The binder covers a patch of a cyanobacterial GNAT family N-acetyltransferase made up of a strand near the N-terminus, parts of neighbouring strands and a short stretch of helix. All structures and outcomes here are computed predictions, and none has been confirmed by experiment.

Target sequence: MEETIRIRAINRQDWDRVLKGFEAQNMQQVLEVVRSDGQKAGTICESQDGKCYVNGHPETDYASLQAAATALMKGEAES

Starting minibinder, 88 residues: MSKYVYYIRLSFDNEDKAFKVMLMLAKEFSDSNLWIHLTKDGDYYVLIFELEDDDDEFIEEIKELVEEVRELYGLDGPIVYLEYEKDR

In silico complex, binder last:
Amino acid sequence: MEETIRIRAINRQDWDRVLKGFEAQNMQQVLEVVRSDGQKAGTICESQDGKCYVNGHPETDYASLQAAATALMKGEAES
Amino acid sequence: MSKYVYYIRLSFDNEDKAFKVMLMLAKEFSDSNLWIHLTKDGDYYVLIFELEDDDDEFIEEIKELVEEVRELYGLDGPIVYLEYEKDR
Repeated sequence: MEETIRIRAINRQDWDRVLKGFEAQNMQQVLEVVRSDGQKAGTICESQDGKCYVNGHPETDYASLQAAATALMKGEAES
Repeated sequence: MSKYVYYIRLSFDNEDKAFKVMLMLAKEFSDSNLWIHLTKDGDYYVLIFELEDDDDEFIEEIKELVEEVRELYGLDGPIVYLEYEKDR
């Protein structure tokens, strides 16, 4: 098992508390991303129109949640 | 508390499919202690479902859903079921 991303969906009732720079009503998915060593890499989200983001960075959209998660894992978008 | 950890592996030949299924299952089980691991194993993208529940009905529900997902998305590769006790 080389590299692992751990993901768990954040419950919708917590989205208002977790999201930074986004409105919960505009989102269809919010995920917690954790590294294999247990350190939280950050949070990613997907809007209703399918654009994906790293939480706290609404200025940069990604084509997929995978792309957003990859950016977190590389440290390009800090949590 | 006494918990069992079950690992269910589902292999994909396409990263987008693997991620899509991961998102769908994460939404389905947002109120449970389901962790989904996405990793690469050779030419396959593997979802590993880590279940921290000792309810046989819940575990069987996950197994059935994984089999349905495999059929629905036409996934290649084996499904591997592994179970481990969490130090108990």

At the start, the binder's second strand pairs with the target's strand through backbone hydrogen bonds, Ile36 to target Ile7 and Leu38 to target Ile5. Binder Trp35 lies across target Arg6, Ile7, Arg8 and Val34, while the binder's first helix contributes Phe19, Met22, Leu23 and Lys27. Every mutation is in the binder, and each trial is made on the best design so far, called the baseline.

Problem: What binding outcome is expected from Ser30Val with Leu34Tyr?

Solution: Binding is predicted to be comparable to the baseline. In the binder's loop, Val30 rests on target Ala9, which serine only grazed, while Tyr34 remains as marginal to the interface as leucine was. Neither mutation is kept.

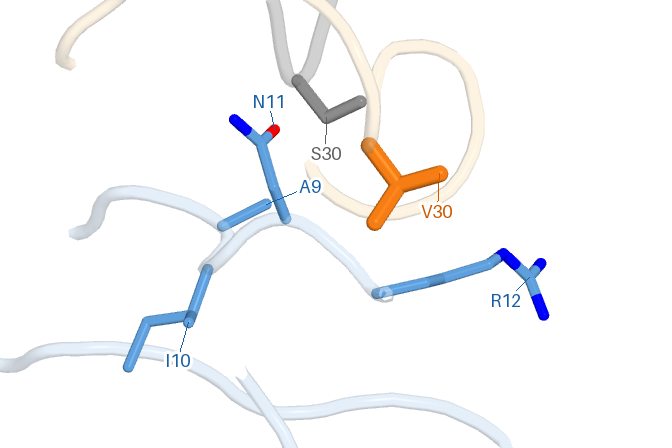
Ser30Val near target Ala9, Ile10, Asn11 and Arg12, with the old side chain gray, the new one orange and target residues blue. Throughout, dashed lines are the polar contacts of just the one model drawn; only those that persist from model to model count as bonds in the text.

Problem: What consequence does Leu38Phe have for binding?

Solution: Essentially none is predicted. The ring adds packing against target Ile5, and the backbone hydrogen bond to that residue persists. Strand pairing, which either side chain allows, may be this position's main job. Leu38 stays.

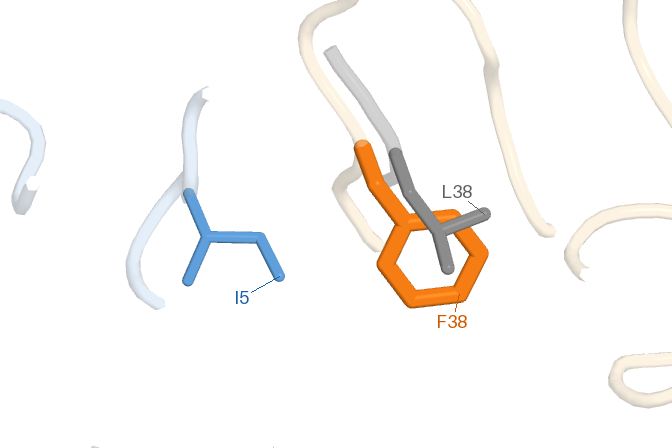
Leu38Phe beside target Ile5.

Problem: How do Phe19Val and Trp35Tyr affect binding strength?

Solution: Predicted strength decreases, and the pair is dropped. Phe19 lay against target Leu65 and Gln66, and Trp35 covered the target's strand. Both replacements are smaller and may cover less surface, but the variant cannot be placed reliably on the target, so its contacts are unknown.

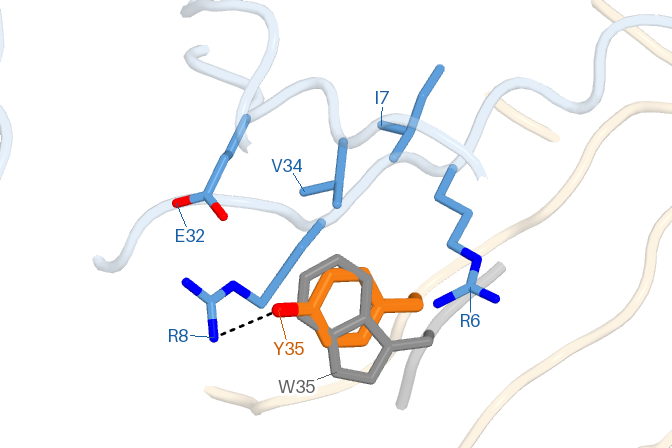
Trp35Tyr with target Arg6, Ile7, Arg8, Glu32 and Val34.

Problem: How should Leu23Phe rank against the baseline?

Solution: Far above it in predicted binding. Leucine leaned on target Leu65 alone. Phenylalanine reaches target Ile7, Leu31, Ile44, Leu65 and Gln66, and a backbone hydrogen bond to target Gln29 appears. The broad ring probably fills a hydrophobic hollow between the target's strands and helix that leucine leaves partly empty. This design becomes the baseline.

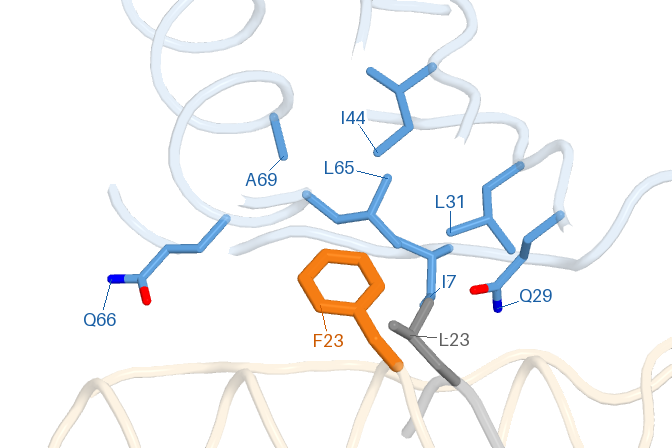
Leu23Phe among target Ile7, Gln29, Leu31, Ile44, Leu65 and Gln66.

Problem: Should I prioritize Ala26His with Ser32Pro when choosing binders to make?

Solution: Yes, predicted binding rises. Alanine hardly reached the target, whereas His26 hydrogen-bonds to the backbone of target Ile7 and presses against Ile7, Arg8 and Leu31. A compact ring with polar nitrogens plausibly suits this mix of exposed backbone and greasy side chains. Pro32 meets target Asn11, where serine had no lasting contact. Salt bridges also form from binder Lys27 to target Glu46 and from binder Lys40 to target Glu2. The credit cannot be divided, and both mutations are carried forward.

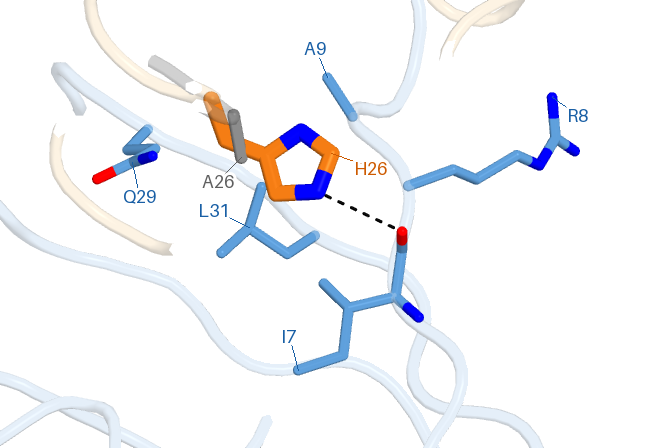
Ala26His with target Ile7, Arg8, Ala9, Gln29 and Leu31.

Problem: What is the expected outcome of Phe23Leu with Leu38Phe?

Solution: Binding is expected to be impaired, so the baseline stands. Leu23 keeps target Leu65 and the bond to Gln29 but gives up Ile7, Leu31, Ile44 and Gln66. Phe38 preserves the strand pairing. Since Leu38Phe alone made little difference earlier, losing the ring at position 23 is the likelier cause.

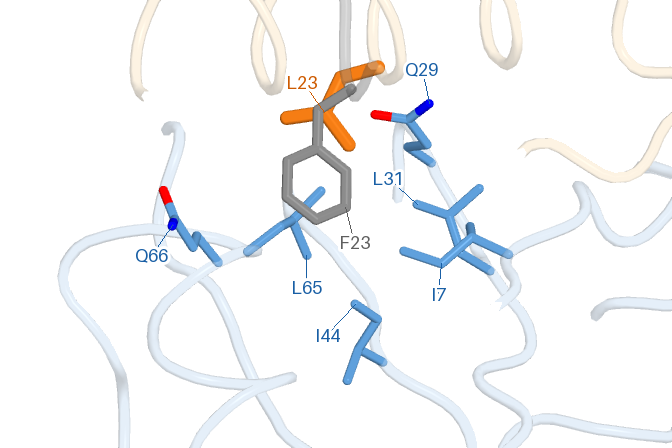
Phe23Leu with target Ile7, Leu31, Ile44 and Leu65.

Problem: What does Phe23Ala do to binding?

Solution: Modelled binding becomes weaker. The backbone bond to target Gln29 survives, but all the ring's packing disappears, presumably because a methyl group cannot reach into the hollow. Binder Glu15 takes over from Asp16 in bonding to target Gln66, without making up the loss. Phe23 stays.

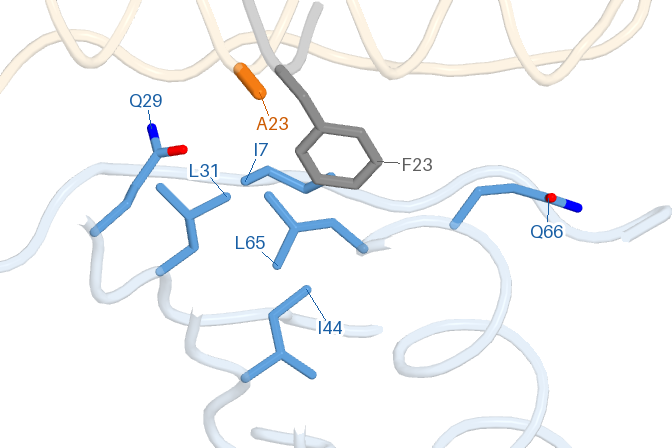
Phe23Ala with target Ile7, Gln29, Leu31, Ile44 and Leu65.

Problem: What is the impact of Phe19Leu with Leu34His on binding strength?

Solution: Predicted strength falls sharply, and both are discarded. Leu19 retains target Gln66 but loses Ile5, which Phe19 reaches in this baseline. His34, like leucine, only skims the target. Binder Phe23 and His26 also lose their hydrogen bonds to target Gln29 and Ile7, suggesting a shift of the helix that either mutation could cause.

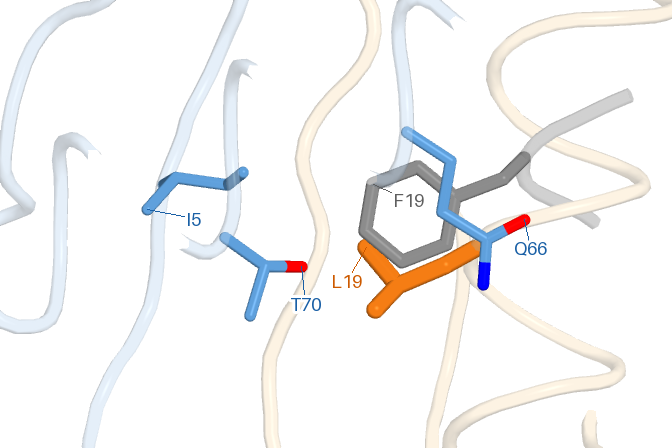
Phe19Leu near target Ile5, Gln66 and Thr70.

Problem: Where does Pro32Phe with Lys40Arg rank against the baseline?

Solution: Below it in computed binding, so neither is kept. Arg40 reproduces lysine's salt bridge to target Glu2, but Phe32 loses proline's contact with target Asn11 and finds no steady substitute. That loss, or a more flexible loop without proline, may explain the decline.

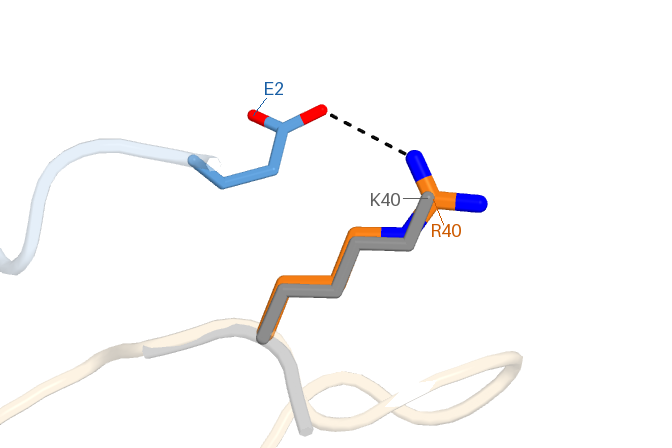
Lys40Arg beside target Glu2.

Problem: Does His26Tyr with Leu38Phe deserve priority?

Solution: No, predicted binding falls steeply, and the baseline is unchanged. No dependable arrangement of the complex emerges, so there are no new contacts to compare. Given that Phe38 was tolerated alone, tyrosine may be too long for the space histidine occupies against target Ile7, Arg8 and Leu31.

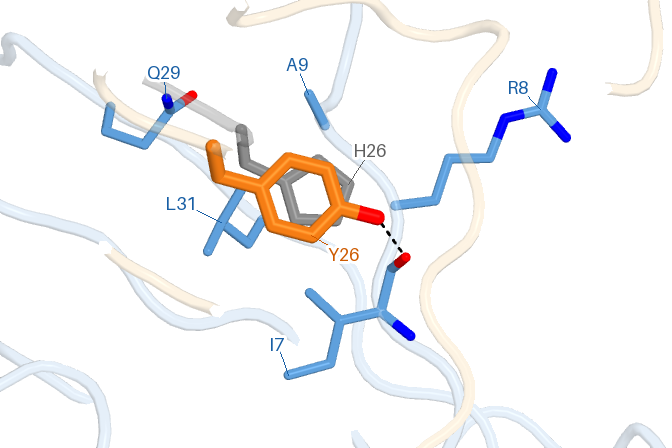
His26Tyr with target Ile7, Arg8, Ala9, Gln29 and Leu31.

Problem: What outcome should be expected from Phe23Asn with Ser30Trp?

Solution: Binding is predicted to be impaired. Asn23 hydrogen-bonds to target Gln29 and Glu46 and still meets Leu65, but the ring's other packing is gone. Trp30 merely brushes target Arg12, and binder Pro32 leaves target Asn11. Polar bonds seem a poor exchange for filling the hollow, although the tryptophan may share the blame. Both are dropped.

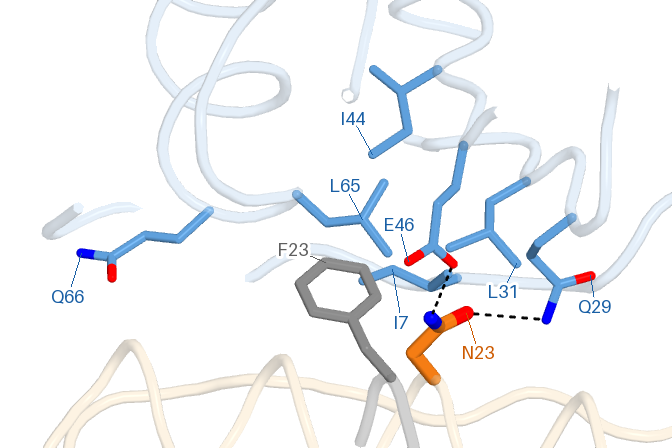
Phe23Asn with target Ile7, Gln29, Leu31, Ile44, Glu46 and Leu65.

Problem: What consequence do Phe19Ile and Trp35Ile have?

Solution: Computed binding becomes weaker, and the pair is set aside. Ile19 holds target Gln66 but not Ile5. Ile35 touches only target Arg8, where tryptophan also spanned Arg6, Ile7 and Val34. Isoleucine is hydrophobic too, so the missing quality is probably the reach or flat face of one or both rings.

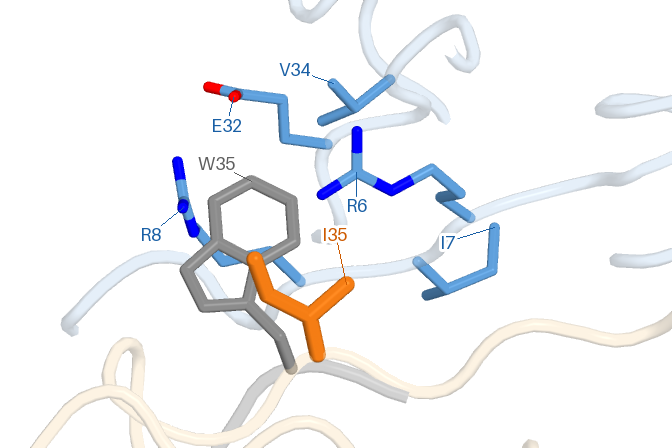
Trp35Ile with target Arg6, Ile7, Arg8 and Val34.

Problem: How does binding strength respond to Phe23Val with Leu34Val?

Solution: It decreases greatly in the prediction. Of the ring's packing partners, Val23 retains only target Leu65, and binder Lys40 loses its salt bridge to target Glu2. Val34 remains at the fringe of the interface. The drop is larger than with Phe23Ala, hinting that position 34 contributes as well. Neither mutation is kept.

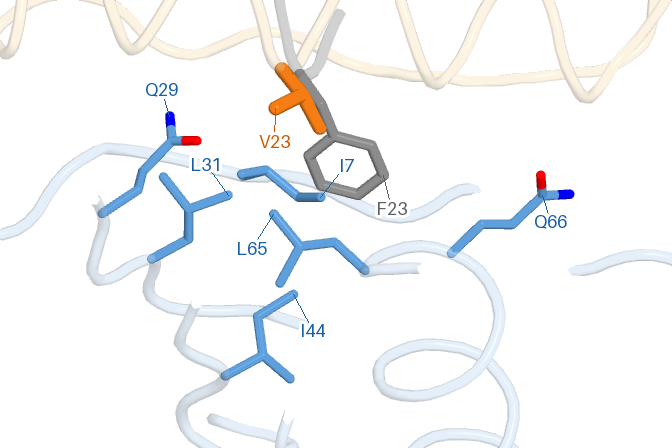
Phe23Val with target Ile7, Leu31, Ile44 and Leu65.

Problem: How should Glu15Lys with Phe19Met be ranked?

Solution: Below the baseline in predicted binding, so both are discarded. Lys15 loses glutamate's faint contact with target Gln66. Met19 keeps Gln66 but misses target Ile5, as leucine and isoleucine did. This fits a preference for phenylalanine at position 19, though the charge reversal could also matter.

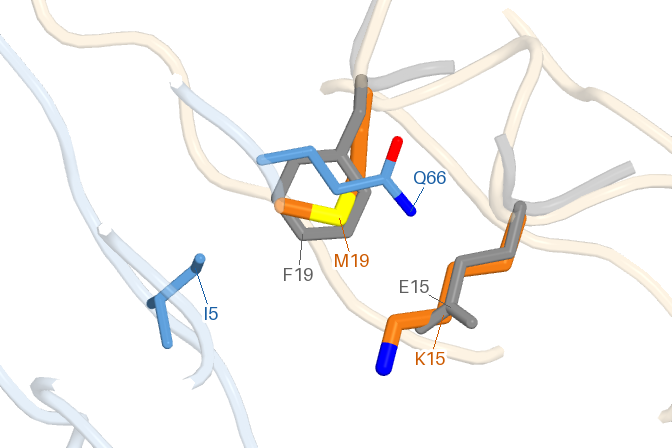
Phe19Met and Glu15Lys near target Ile5 and Gln66.

Problem: Should I prioritize His26Asn with Lys27Arg?

Solution: There is no particular reason to, as predicted binding is about the same. Asn26 trades histidine's bond to the target Ile7 backbone for bonds to the Ala9 backbone and to Gln29, while resting against Ile7 and Ala9. Arg27 keeps a hydrogen bond to target Gln28 but lacks the Glu46 salt bridge. Gains and losses may cancel, and the baseline retains His26 and Lys27.

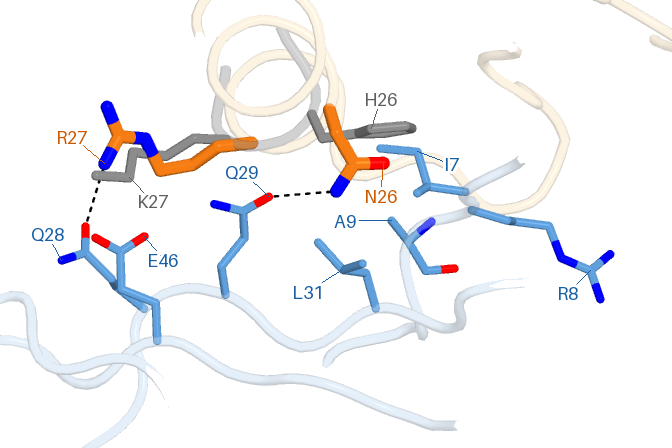
His26Asn and Lys27Arg with target Ile7, Ala9, Gln28, Gln29 and Glu46.

Problem: What is expected of Glu15Arg with Pro32Met?

Solution: Modelled binding is impaired, and neither is adopted. Arg15 only grazes target Gln66 and Thr70, Met32 loses target Asn11, and the salt bridges of binder Lys27 and Lys40 disappear. Removing Pro32 and making position 15 positive have each accompanied an earlier decline, so either could be responsible.

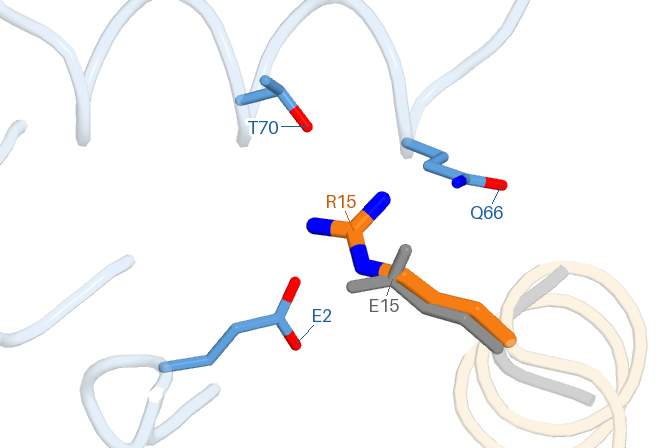
Glu15Arg near target Glu2, Gln66 and Thr70.

Problem: What do Ser30Pro and His37Ser do to binding?

Solution: Predicted binding becomes stronger, and both join the baseline. Their own contacts do not explain it: Pro30 skims target Ala9 as serine did, and Ser37 gives up histidine's packing against target Arg6. Elsewhere, binder Glu15 hydrogen-bonds to the backbone of target Met1, and both Glu15 and Phe19 settle against that residue, so a small repositioning may be involved.

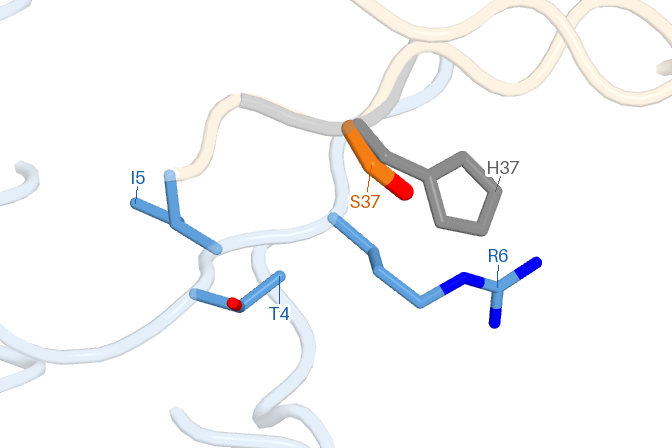
His37Ser beside target Thr4, Ile5 and Arg6.

Problem: What impact does Leu34Ser have on binding strength?

Solution: Computed strength drops sharply, and Leu34 stays. Neither side chain makes much contact with the target, and the lost packing between binder Glu15 and target Met1 seems too little to account for it. Leucine may instead support the binder's own loop. That would fit bulky tyrosine being tolerated, while the smaller or more polar valine, histidine and serine all accompany large losses.

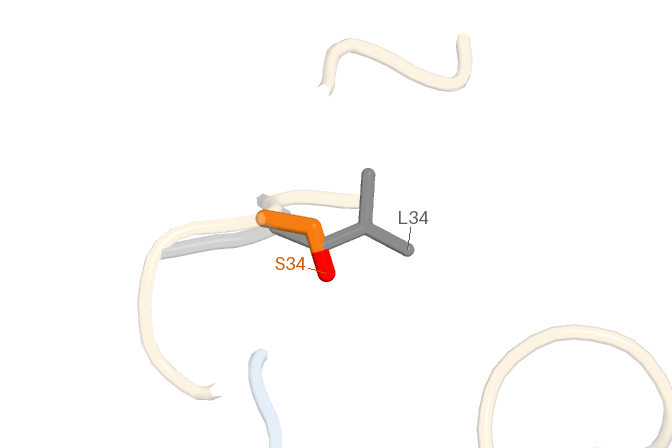
Leu34Ser, with no target residue near enough to be drawn.

Problem: How does His26Gln with Ser37Ile rank against the baseline?

Solution: Below it in predicted binding, so neither is kept. Gln26 still lies against target Ile7, Arg8 and Leu31, but lacks the hydrogen bond to the target's backbone that histidine and asparagine each made. Ile37 restores packing with target Arg6, while binder Phe23 loses its bond to target Gln29. The missing bonds are a plausible cause, though neither mutation is isolated.

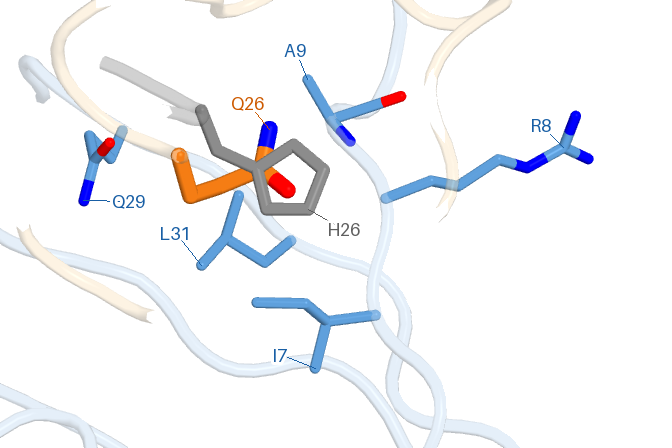
His26Gln with target Ile7, Arg8, Ala9, Gln29 and Leu31.

The best design overall carries Leu23Phe, Ala26His, Ser30Pro, Ser32Pro and His37Ser. It is predicted to bind far better than the start, with a confidently modelled interface.

Final sequence: MSKYVYYIRLSFDNEDKAFKVMFMLHKEFPDPNLWISLTKDGDYYVLIFELEDDDDEFIEEIKELVEEVRELYGLDGPIVYLEYEKDR

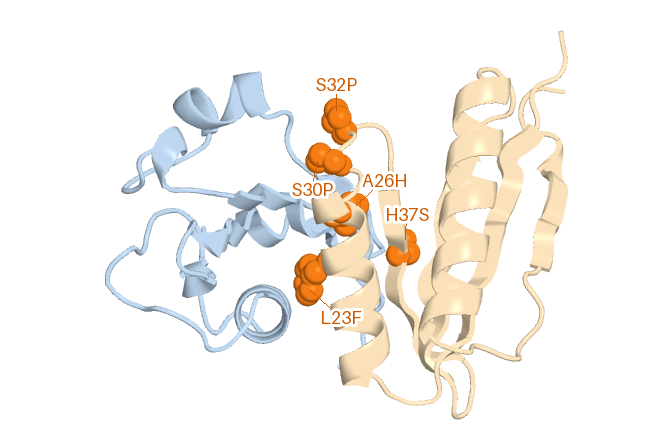
The final complex, with the target pale blue, the binder pale orange and side chains that differ from the start as orange spheres.

Against this target, the predictions favor a binder that pairs a strand with the backbone of target Ile5 and Ile7, through binder positions 38 and 36, and lays a helix over the adjoining hydrophobic surface. The clearest preference is phenylalanine at binder position 23, reaching target Ile7, Leu31, Ile44 and Leu65. Position 26 appears to suit a compact side chain that hydrogen-bonds to the target's backbone, such as histidine or perhaps asparagine. Binder Phe19 and Trp35 supply broad aromatic contact, although the evidence for each comes from paired mutations.

In the binder's loop, the predictions favor a large hydrophobic residue at position 34, despite its scant target contact. They also favor prolines at 30 and 32, and serine at strand position 37, each gained alongside another mutation. They argue against smaller or polar residues at 23 and 34 and, less certainly, against shrinking the rings at 19 and 35, tyrosine or glutamine at 26, and a positive charge at 15.